Side-chain replacements in a nanobody against a bacterial SDR family oxidoreductase

The target was a bacterial oxidoreductase of the short-chain dehydrogenase/reductase (SDR) family, or possibly one domain of it.

Target sequence: MCTYVHSGPSSEENGCDSGRDYRLTKGLATELAEYGVRVNAVAPGIIETPLTAPITGNPEWNRAYAERTALGRWAHADEMAGPIVFLASDASSYLTATVIHVDAGWTAIDGRYRPPVA

Starting binder, a nanobody of 124 residues: QVQLVESGGGSVQAGGSLRLSCAASGSLSSLHWLAWFRQAPGKGREGVAVIHNGPLLFDAVKGRFTISQDNAKNTLYLQMNSLKPEDTAMYYCAADDSPELHLYHVGGGGYDYWGQGTQVTVSS

Predicted structure:
């Protein structure tokens, strides 16, 4: 089974609008489904990389970004491997057109749901 | 509708100092992201320093450059000490009014306001 896993926001611009990535993923998945190809995406949060080293090397900035996540920390780059392998494998055979947020809760805190209380 | 105008660039010998200024046409205090970027000929644009609730200096300039703002004068500054030939570049001031933390702003993405740039040339 052929599958595509992409990380649109992580290529050069961390924190991409997940709504746009979702539409791109849905379009490709729909278009390629007739060929037996699944298309899914990983939307990473904050990851320790050479690109983010200026932030992680500053204690105050490092803490500010880490505290924005629910897990309270940056990801190591190898923490993306599991989700990518899962999406590339038969374990995810019924998944297509989805975006998996691997972001320590970044988007959940930013868009927090609060139901009305009587 | 903020206009940014850089000044203070020029030629200097290695070891020298320069202070760049970026004058804003509107209130600097309402701009939550303030930054300096630079681009050497034939290279991509790279970060120099950013302010968002505090300064961030990139590794290449840490210890030598200081970013600051004077809200009374609506001016962003870059004090550049111990200049090296590899600091030779066009320096751009940038700003954005989003209050949110965004990683792409550190890399130069998503800034709404840019200056035209000022050239800094450091001879050996």
């Amino acid at each position: 089974m052929c599958t595509y896993v992409h990380s649109g926001p992580s290529s050069e611009e961390n924190g991409c609008d997940s709504g746009r990535d979702y539409r791109l993923t849905k379009g490709l998945a729909t278009e390629l489904a007739e060929y037996g190809v699944r298309v899914n995406a990983v939307a990473p949060g904050i990851i320790e990389t050479p690109l983010t080293a200026p932030i992680t090397g500053n204690p105050e900035w490092n803490r500010a970004y880490a505290e924005r996540t629910a897990l309270g920390r940056w990801a190591h780059a190898d923490e993306m491997a599991g989700p990518i392998v899962f999406l590339a494998s038969d374990a995810s055979s019924y998944l297509t057109a989805t975006v998996i947020h691997v972001d320590a809760g970044w988007t959940a805190i930013d868009g927090r749901y609060r139901p009305p209380v009587a | 509708q903020v206009q940014l105008v850089e000044s203070g660039g020029g030629s200097v010998q290695a070891g020298g100092s320069l202070r760049l200024s970026c004058a804003a046409s509107g209130s600097l205090s309402s701009l939550h992201w303030l930054a300096w970027f630079r681009q050497a000929p034939g290279k991509g644009r790279e970060g120099v320093a950013v302010i968002h609730n505090g300064p961030l200096l990139f590794d290449a300039v840490k210890g030598r450059f200081t970013i600051s703002q004077d809200n009374a004068k609506n001016t962003l500054y870059l004090q550049m000490n111990s200049l090296k030939p590899e600091d030779t570049a066009m320096y751009y001031c940038a700003a954005d009014d989003s209050p949110e933390l965004h990683l792409y702003h550190v890399g130069g993405g998503g800034y709404d306001y840019w200056g035209q740039g000022t050239q800094v040339t450091v001879s050996s």

The site combined helical residues, including I55, W61, Y65 and R68, with target loops around E12 and from G111 to A118. Numbering runs sequentially along each chain and follows no antibody scheme. All structures and outcomes here were computed, and none was measured. Each candidate was built from the best design so far, the incumbent, and compared with it.

Candidate 1 changed G to L at position 54, E to D at 100 and Y to R at 104, and was predicted to help binding greatly. The starting nanobody could not be placed reliably on the target, but this one could. In CDR2, binder L54 lay against target E60, P116 and V117, and its backbone hydrogen-bonded to target W61. In CDR3, binder D100 formed a salt bridge with target R68 and touched Y113, while binder R104 only grazed target N14 and G15. Added nonpolar contact and a charge pair were both plausible contributors. All three replacements were carried forward.

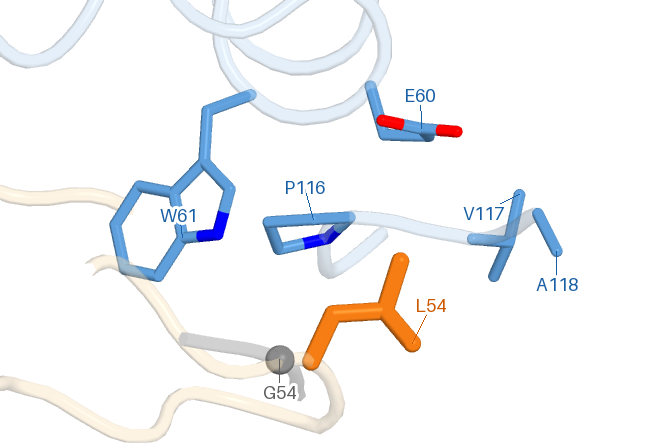
G to L at position 54 near target E60, W61, P116 and V117, with the old side chain gray, the new one orange and target residues blue. Throughout, dashed lines are the polar contacts of just the one model drawn; some don't hold up in repeat predictions, and the text doesn't count them.

Candidate 2, with R to S at position 104 and V to F at 106, seemed to diminish predicted affinity. The serine made no lasting contact. The phenylalanine reached beyond target I55, the valine's partner, to W61 and Y65. However, binder L54 lost its hydrogen bond to target W61, and binder L103 left target W74. The larger ring may have displaced neighboring contacts, although its effect could not be separated from that of the serine. The incumbent stood.

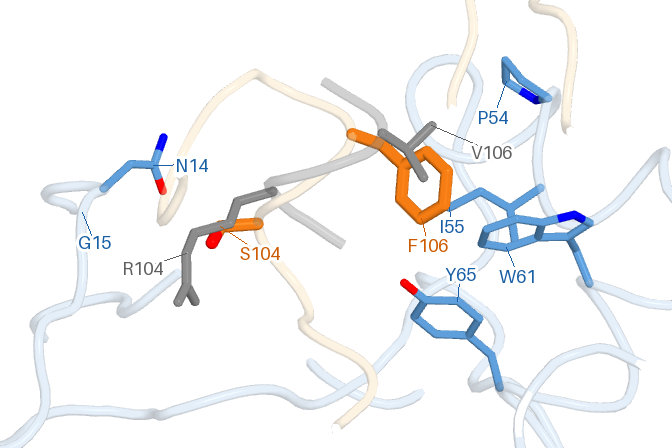
V to F at position 106 and R to S at 104, with target N14, G15, I55, W61 and Y65.

With L to F at position 56, candidate 3 was expected to bind much less tightly. The CDR2 leucine had nestled among target P54, N58 and W61, and with phenylalanine no dependable binding arrangement emerged. Both side chains are hydrophobic, so the likely difficulty was fitting a broad, rigid ring into that space. Leucine was retained.

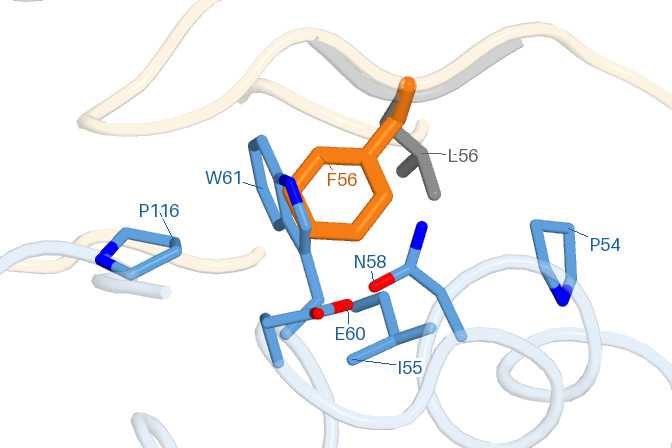
L to F at position 56, laid onto the incumbent's pose beside target P54, N58 and W61.

Candidate 4 combined P to Y at position 55, L to I at 101 and R to L at 104, and was predicted to weaken binding severely. Its placement became uncertain. The backbone of binder P55 had hydrogen-bonded to target W61, binder L101 had rested against target A64, Y65, R68 and W106, and binder R104 had been peripheral. Removing proline can loosen a loop, and isoleucine branches closer to the backbone than leucine, but no single cause could be assigned. The candidate was discarded.

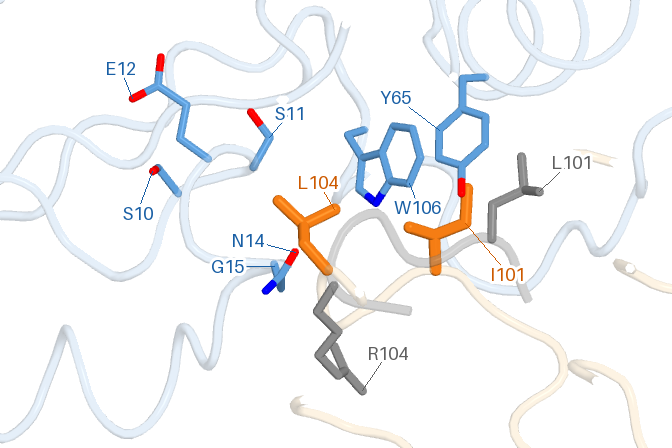
L to I at position 101 and R to L at 104, laid onto the incumbent's pose near target E12, N14, G15, Y65 and W106.

Candidate 5, carrying H to F at position 52 and G to L at 107, was a stronger predicted binder than the incumbent. The phenylalanine kept the histidine's partners, target W61, P115 and P116, while offering them a less polar ring. The leucine reached target L51 and T52, where glycine had made no consistent contact. Binder H32 also met target Y113, binder D100 moved from target Y113 to G111, and binder H102 hydrogen-bonded to the backbone of target E12. Either replacement could have helped by burying nonpolar surface, and both were kept.

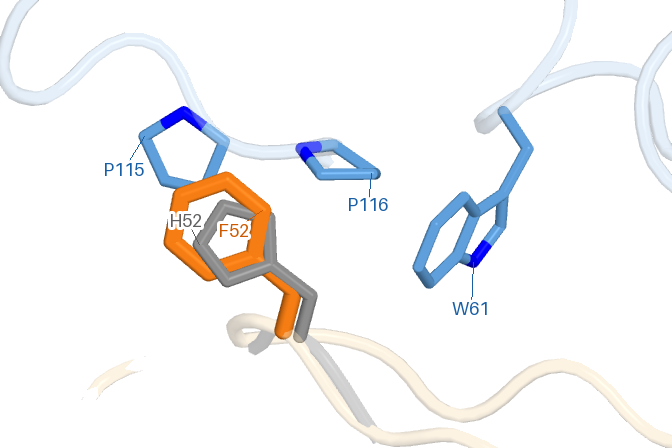
H to F at position 52, with target W61, P115 and P116.

For candidate 6, F to W at position 52, the prediction was tighter binding than the incumbent's. The tryptophan kept contact with target P115 and exchanged W61 and P116 for Y113. Elsewhere, binder R104 gained a backbone hydrogen bond to target E13. The larger indole ring presumably suited the tyrosine and proline surface of this target loop. This candidate became the incumbent.

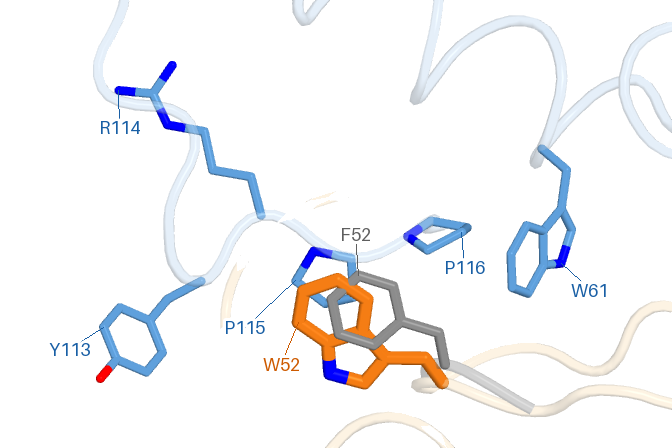
F to W at position 52, with target W61, Y113, P115 and P116.

Candidate 7 changed L to R at position 101 and L to F at 103, and was predicted to hurt binding badly. The nanobody no longer settled into a credible position. Binder L101 had occupied its largely nonpolar patch beside target Y65, while binder L103 had lain against target E12, I46, Y65 and W74. A positive charge near target R68 could have been unfavorable, as could extra bulk at binder position 103. Both leucines stayed.

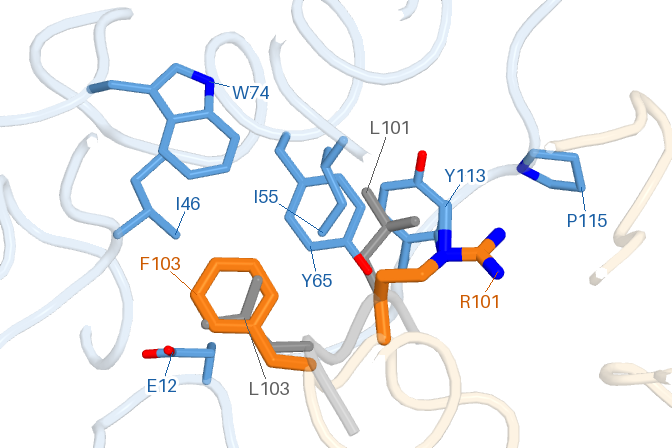
L to F at position 103 and L to R at 101, with target E12, I46, Y65 and W74.

Candidate 8, L to G at position 54, seemed to diminish modelled affinity sharply. Glycine preserved the backbone hydrogen bond to target W61 but gave up the contacts with E60, P116 and V117. Although binder W52 gained target W61, binder H32 left target Y113, and the hydrogen bonds from binder N53 and P99 to the backbones of target P116 and Y113 disappeared. This reversal isolated one replacement from candidate 1, and suggested that the leucine helped hold the binder against the whole loop. It was retained.

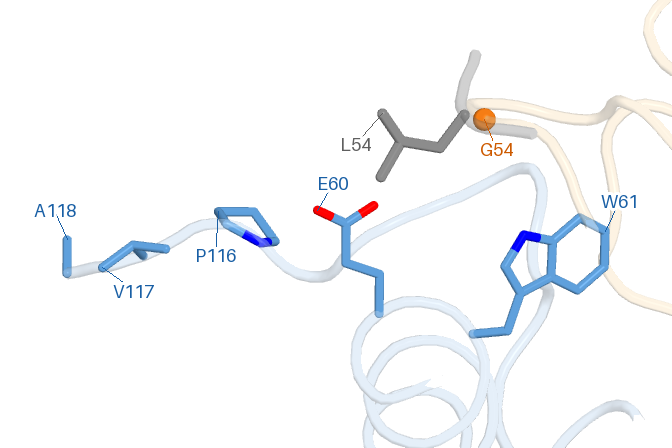
L to G at position 54, with target E60, W61, P116 and V117.

With V to D at position 106, candidate 9 was expected to bind far more weakly. The valine had touched target I55 and W61, whereas the aspartate variant could not be positioned with any certainty. Burying a carboxylate against those nonpolar side chains would probably cost its hydration without supplying a compensating charge. Valine stayed.

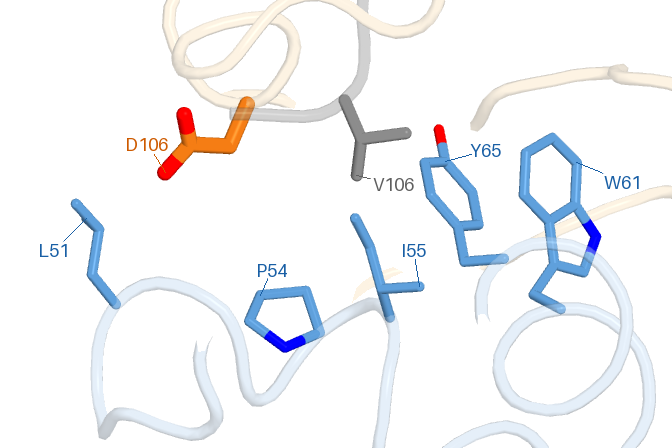
V to D at position 106, laid onto the incumbent's pose beside target I55 and W61.

Candidate 10 paired L to R at position 101 with L to M at 103, and was predicted to weaken binding greatly. The arginine kept none of the leucine's contacts. The methionine spread to target T52 and I55 but lost the backbone hydrogen bond to E12. Binder L54 gained target A118, but binder R104 lost its backbone bond to target E13, and binder L107 left target T52 and P54. Arginine at 101, shared with candidate 7, was a natural suspect, though it was never tested alone. The incumbent stood.

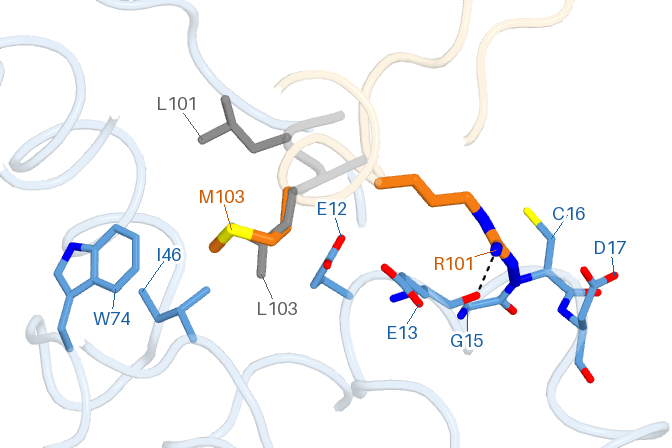
L to M at position 103 and L to R at 101, with target E12, E13, I46 and W74.

Candidate 11, with N to I at position 53, L to M at 54 and L to D at 101, was a far weaker predicted binder than the incumbent. No trustworthy complex emerged. Binder N53 had touched target P115 and hydrogen-bonded to the backbone of P116, which an isoleucine side chain cannot do. The candidate also altered the leucine beside target V117 and put a charge on the patch around target Y65. Any of these could have contributed, and none was kept.

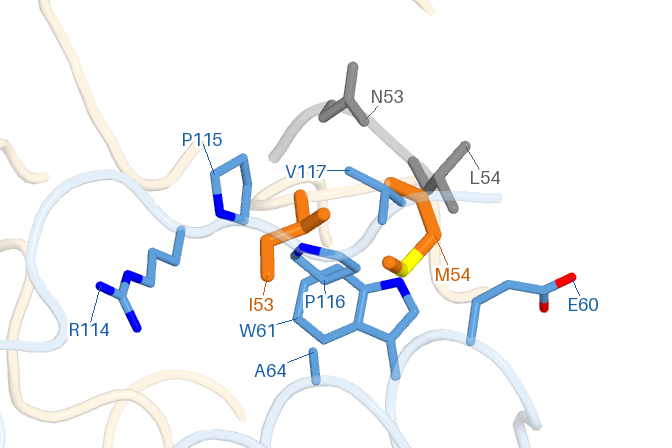
L to M at position 54 and N to I at 53, laid onto the incumbent's pose near target W61, P115, P116 and V117.

For candidate 12, N to R at position 53, L to F at 56 and D to A at 100, the prediction was much looser binding. The binder shifted on the target. The arginine found no stable partner, and the alanine merely brushed target D110, leaving no salt bridge to R68. The phenylalanine kept the leucine's partners, and binder L54 leaned on target W61, but binder H32 and W52 lost their hold on the target's Y113 loop. Losing polar anchors may have allowed the shift, although F56 had also fared poorly alone. The candidate was rejected.

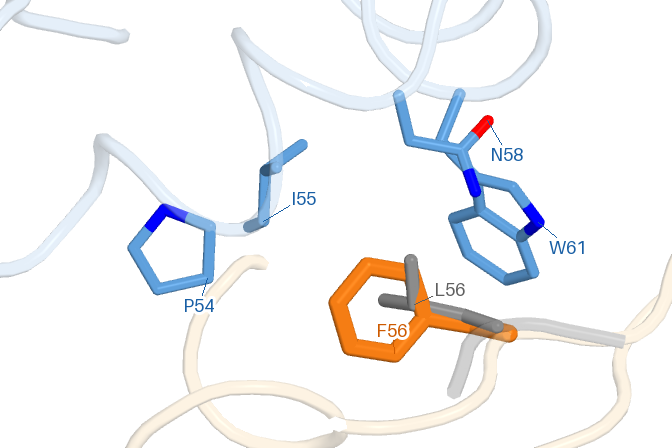
L to F at position 56, with target P54, I55, N58 and W61.

Candidate 13 changed L to S at position 101 and L to F at 107, and was predicted to hurt binding substantially. The small serine touched only target Y65, and the phenylalanine traded target L51, T52 and P54 for I55. Binder W52 gained contacts, but binder P99 left target R112 and Y113, and binder D100 lost its salt bridge. An underfilled patch at one position and a bulkier ring at the other may have unseated CDR3. The incumbent stood.

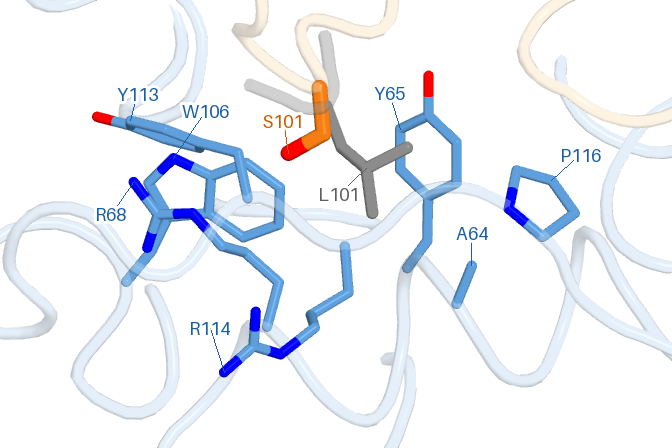
L to S at position 101, with target A64, Y65, R68 and W106.

Candidate 14, with N to T at position 53 and L to I at 103, seemed to reduce predicted affinity steeply. Both new residues kept their predecessors' contacts, and the isoleucine added target T52. The losses lay nearby: binder D100 left target G111, binder L101 left target R68, and binder R104 lost its backbone bond to target E13. Branching near the backbone may have strained the loops, but the contacts did not readily explain so large a decline. Neither replacement was kept.

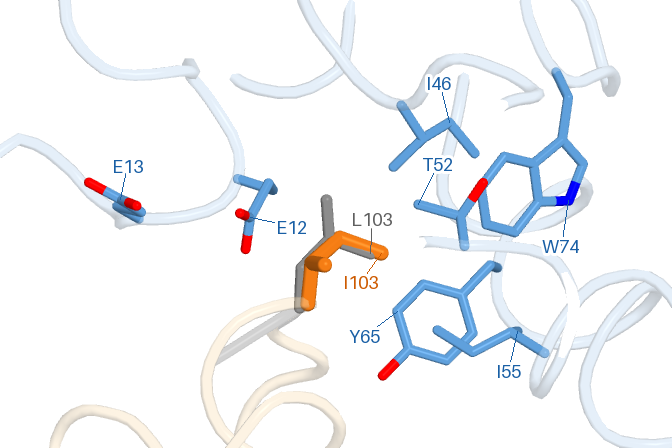
L to I at position 103, with target E12, I46, T52, Y65 and W74.

With W to S at position 33, candidate 15 was expected to bind much less tightly. This CDR1 tryptophan had lain against target W61, and without it the binder's position was unresolved. Serine could not supply the broad aromatic surface, which may also have supported the neighboring binder loops. Tryptophan stayed.

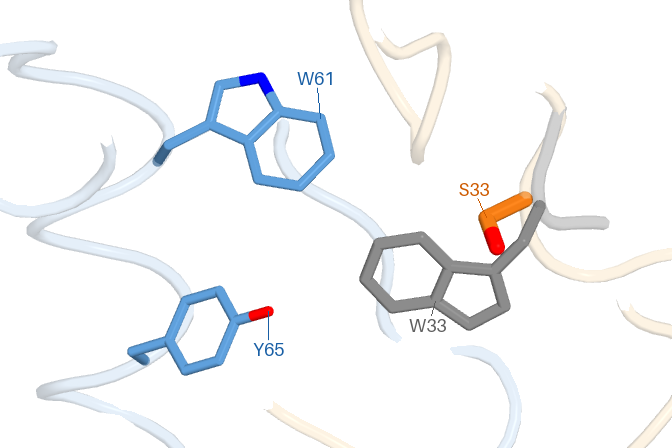
W to S at position 33, laid onto the incumbent's pose beside target W61 and Y65.

Candidate 16, D to V at position 100, was predicted to weaken binding drastically, and it yielded no convincing complex. The aspartate had paired with target R68 and touched G111. Valine is similar in size but uncharged, so the result pointed to the salt bridge, which the alanine of candidate 12 had also removed. Aspartate was retained.

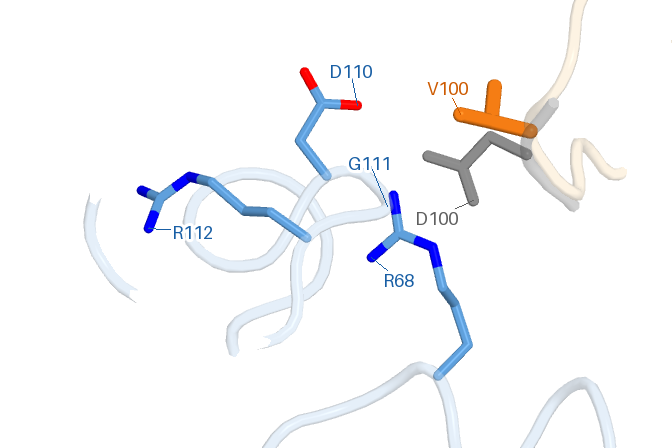
D to V at position 100, with target R68, D110 and G111.

Candidate 17, carrying L to F at positions 56 and 101 and L to W at 107, was a far weaker predicted binder than the incumbent. It could not be placed reliably. All three leucines had rested on the target's helices, and rings may have overfilled those spaces. Since F56 alone had been enough for a similar outcome, little could be concluded about the other two replacements. None was carried forward.

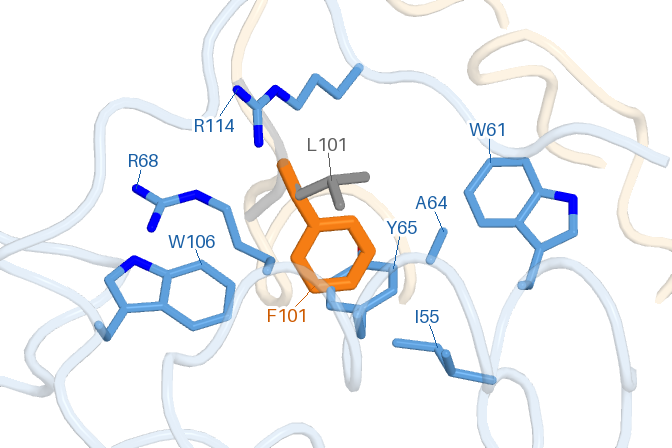
L to F at position 101, laid onto the incumbent's pose near target A64, Y65, R68 and W106.

The best design overall was candidate 6, which had a confidently modelled interface and was predicted to bind far better than the start. It carried H to W at position 52, G to L at 54, E to D at 100, Y to R at 104 and G to L at 107.

Final sequence: QVQLVESGGGSVQAGGSLRLSCAASGSLSSLHWLAWFRQAPGKGREGVAVIWNLPLLFDAVKGRFTISQDNAKNTLYLQMNSLKPEDTAMYYCAADDSPDLHLRHVLGGGYDYWGQGTQVTVSS

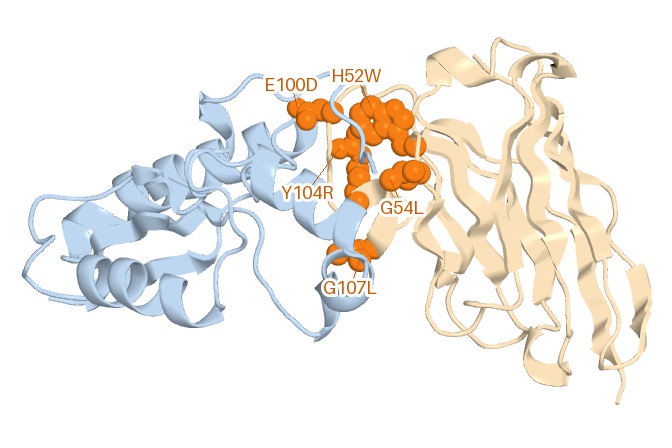
The whole final complex, with the target pale blue, the binder pale orange and side chains that differ from the start as orange spheres.

For this target, the predictions favored a closely fitted hydrophobic surface held by well-placed polar contacts. Binder W33, L56 and V106 gathered around target W61, while binder W52 and L54 engaged the target loop from Y113 to V117. Single replacements supported tryptophan at 33 and 52, leucine at 54 and 56, a nonpolar residue such as valine at 106, and aspartate at 100 opposite target R68. Evidence from combined replacements was less direct, but favored leucine at binder positions 101, 103 and 107, asparagine at 53, and arginine at 104, which ended in a salt bridge with target E13.

The predictions argued against burying charge on the nonpolar patches, shrinking the side chains at binder positions 33 and 54, or removing the acid at 100. A larger ring was favored at 52, but no candidate that put a ring in place of an aliphatic side chain was predicted to improve binding, even when that ring touched more of the target.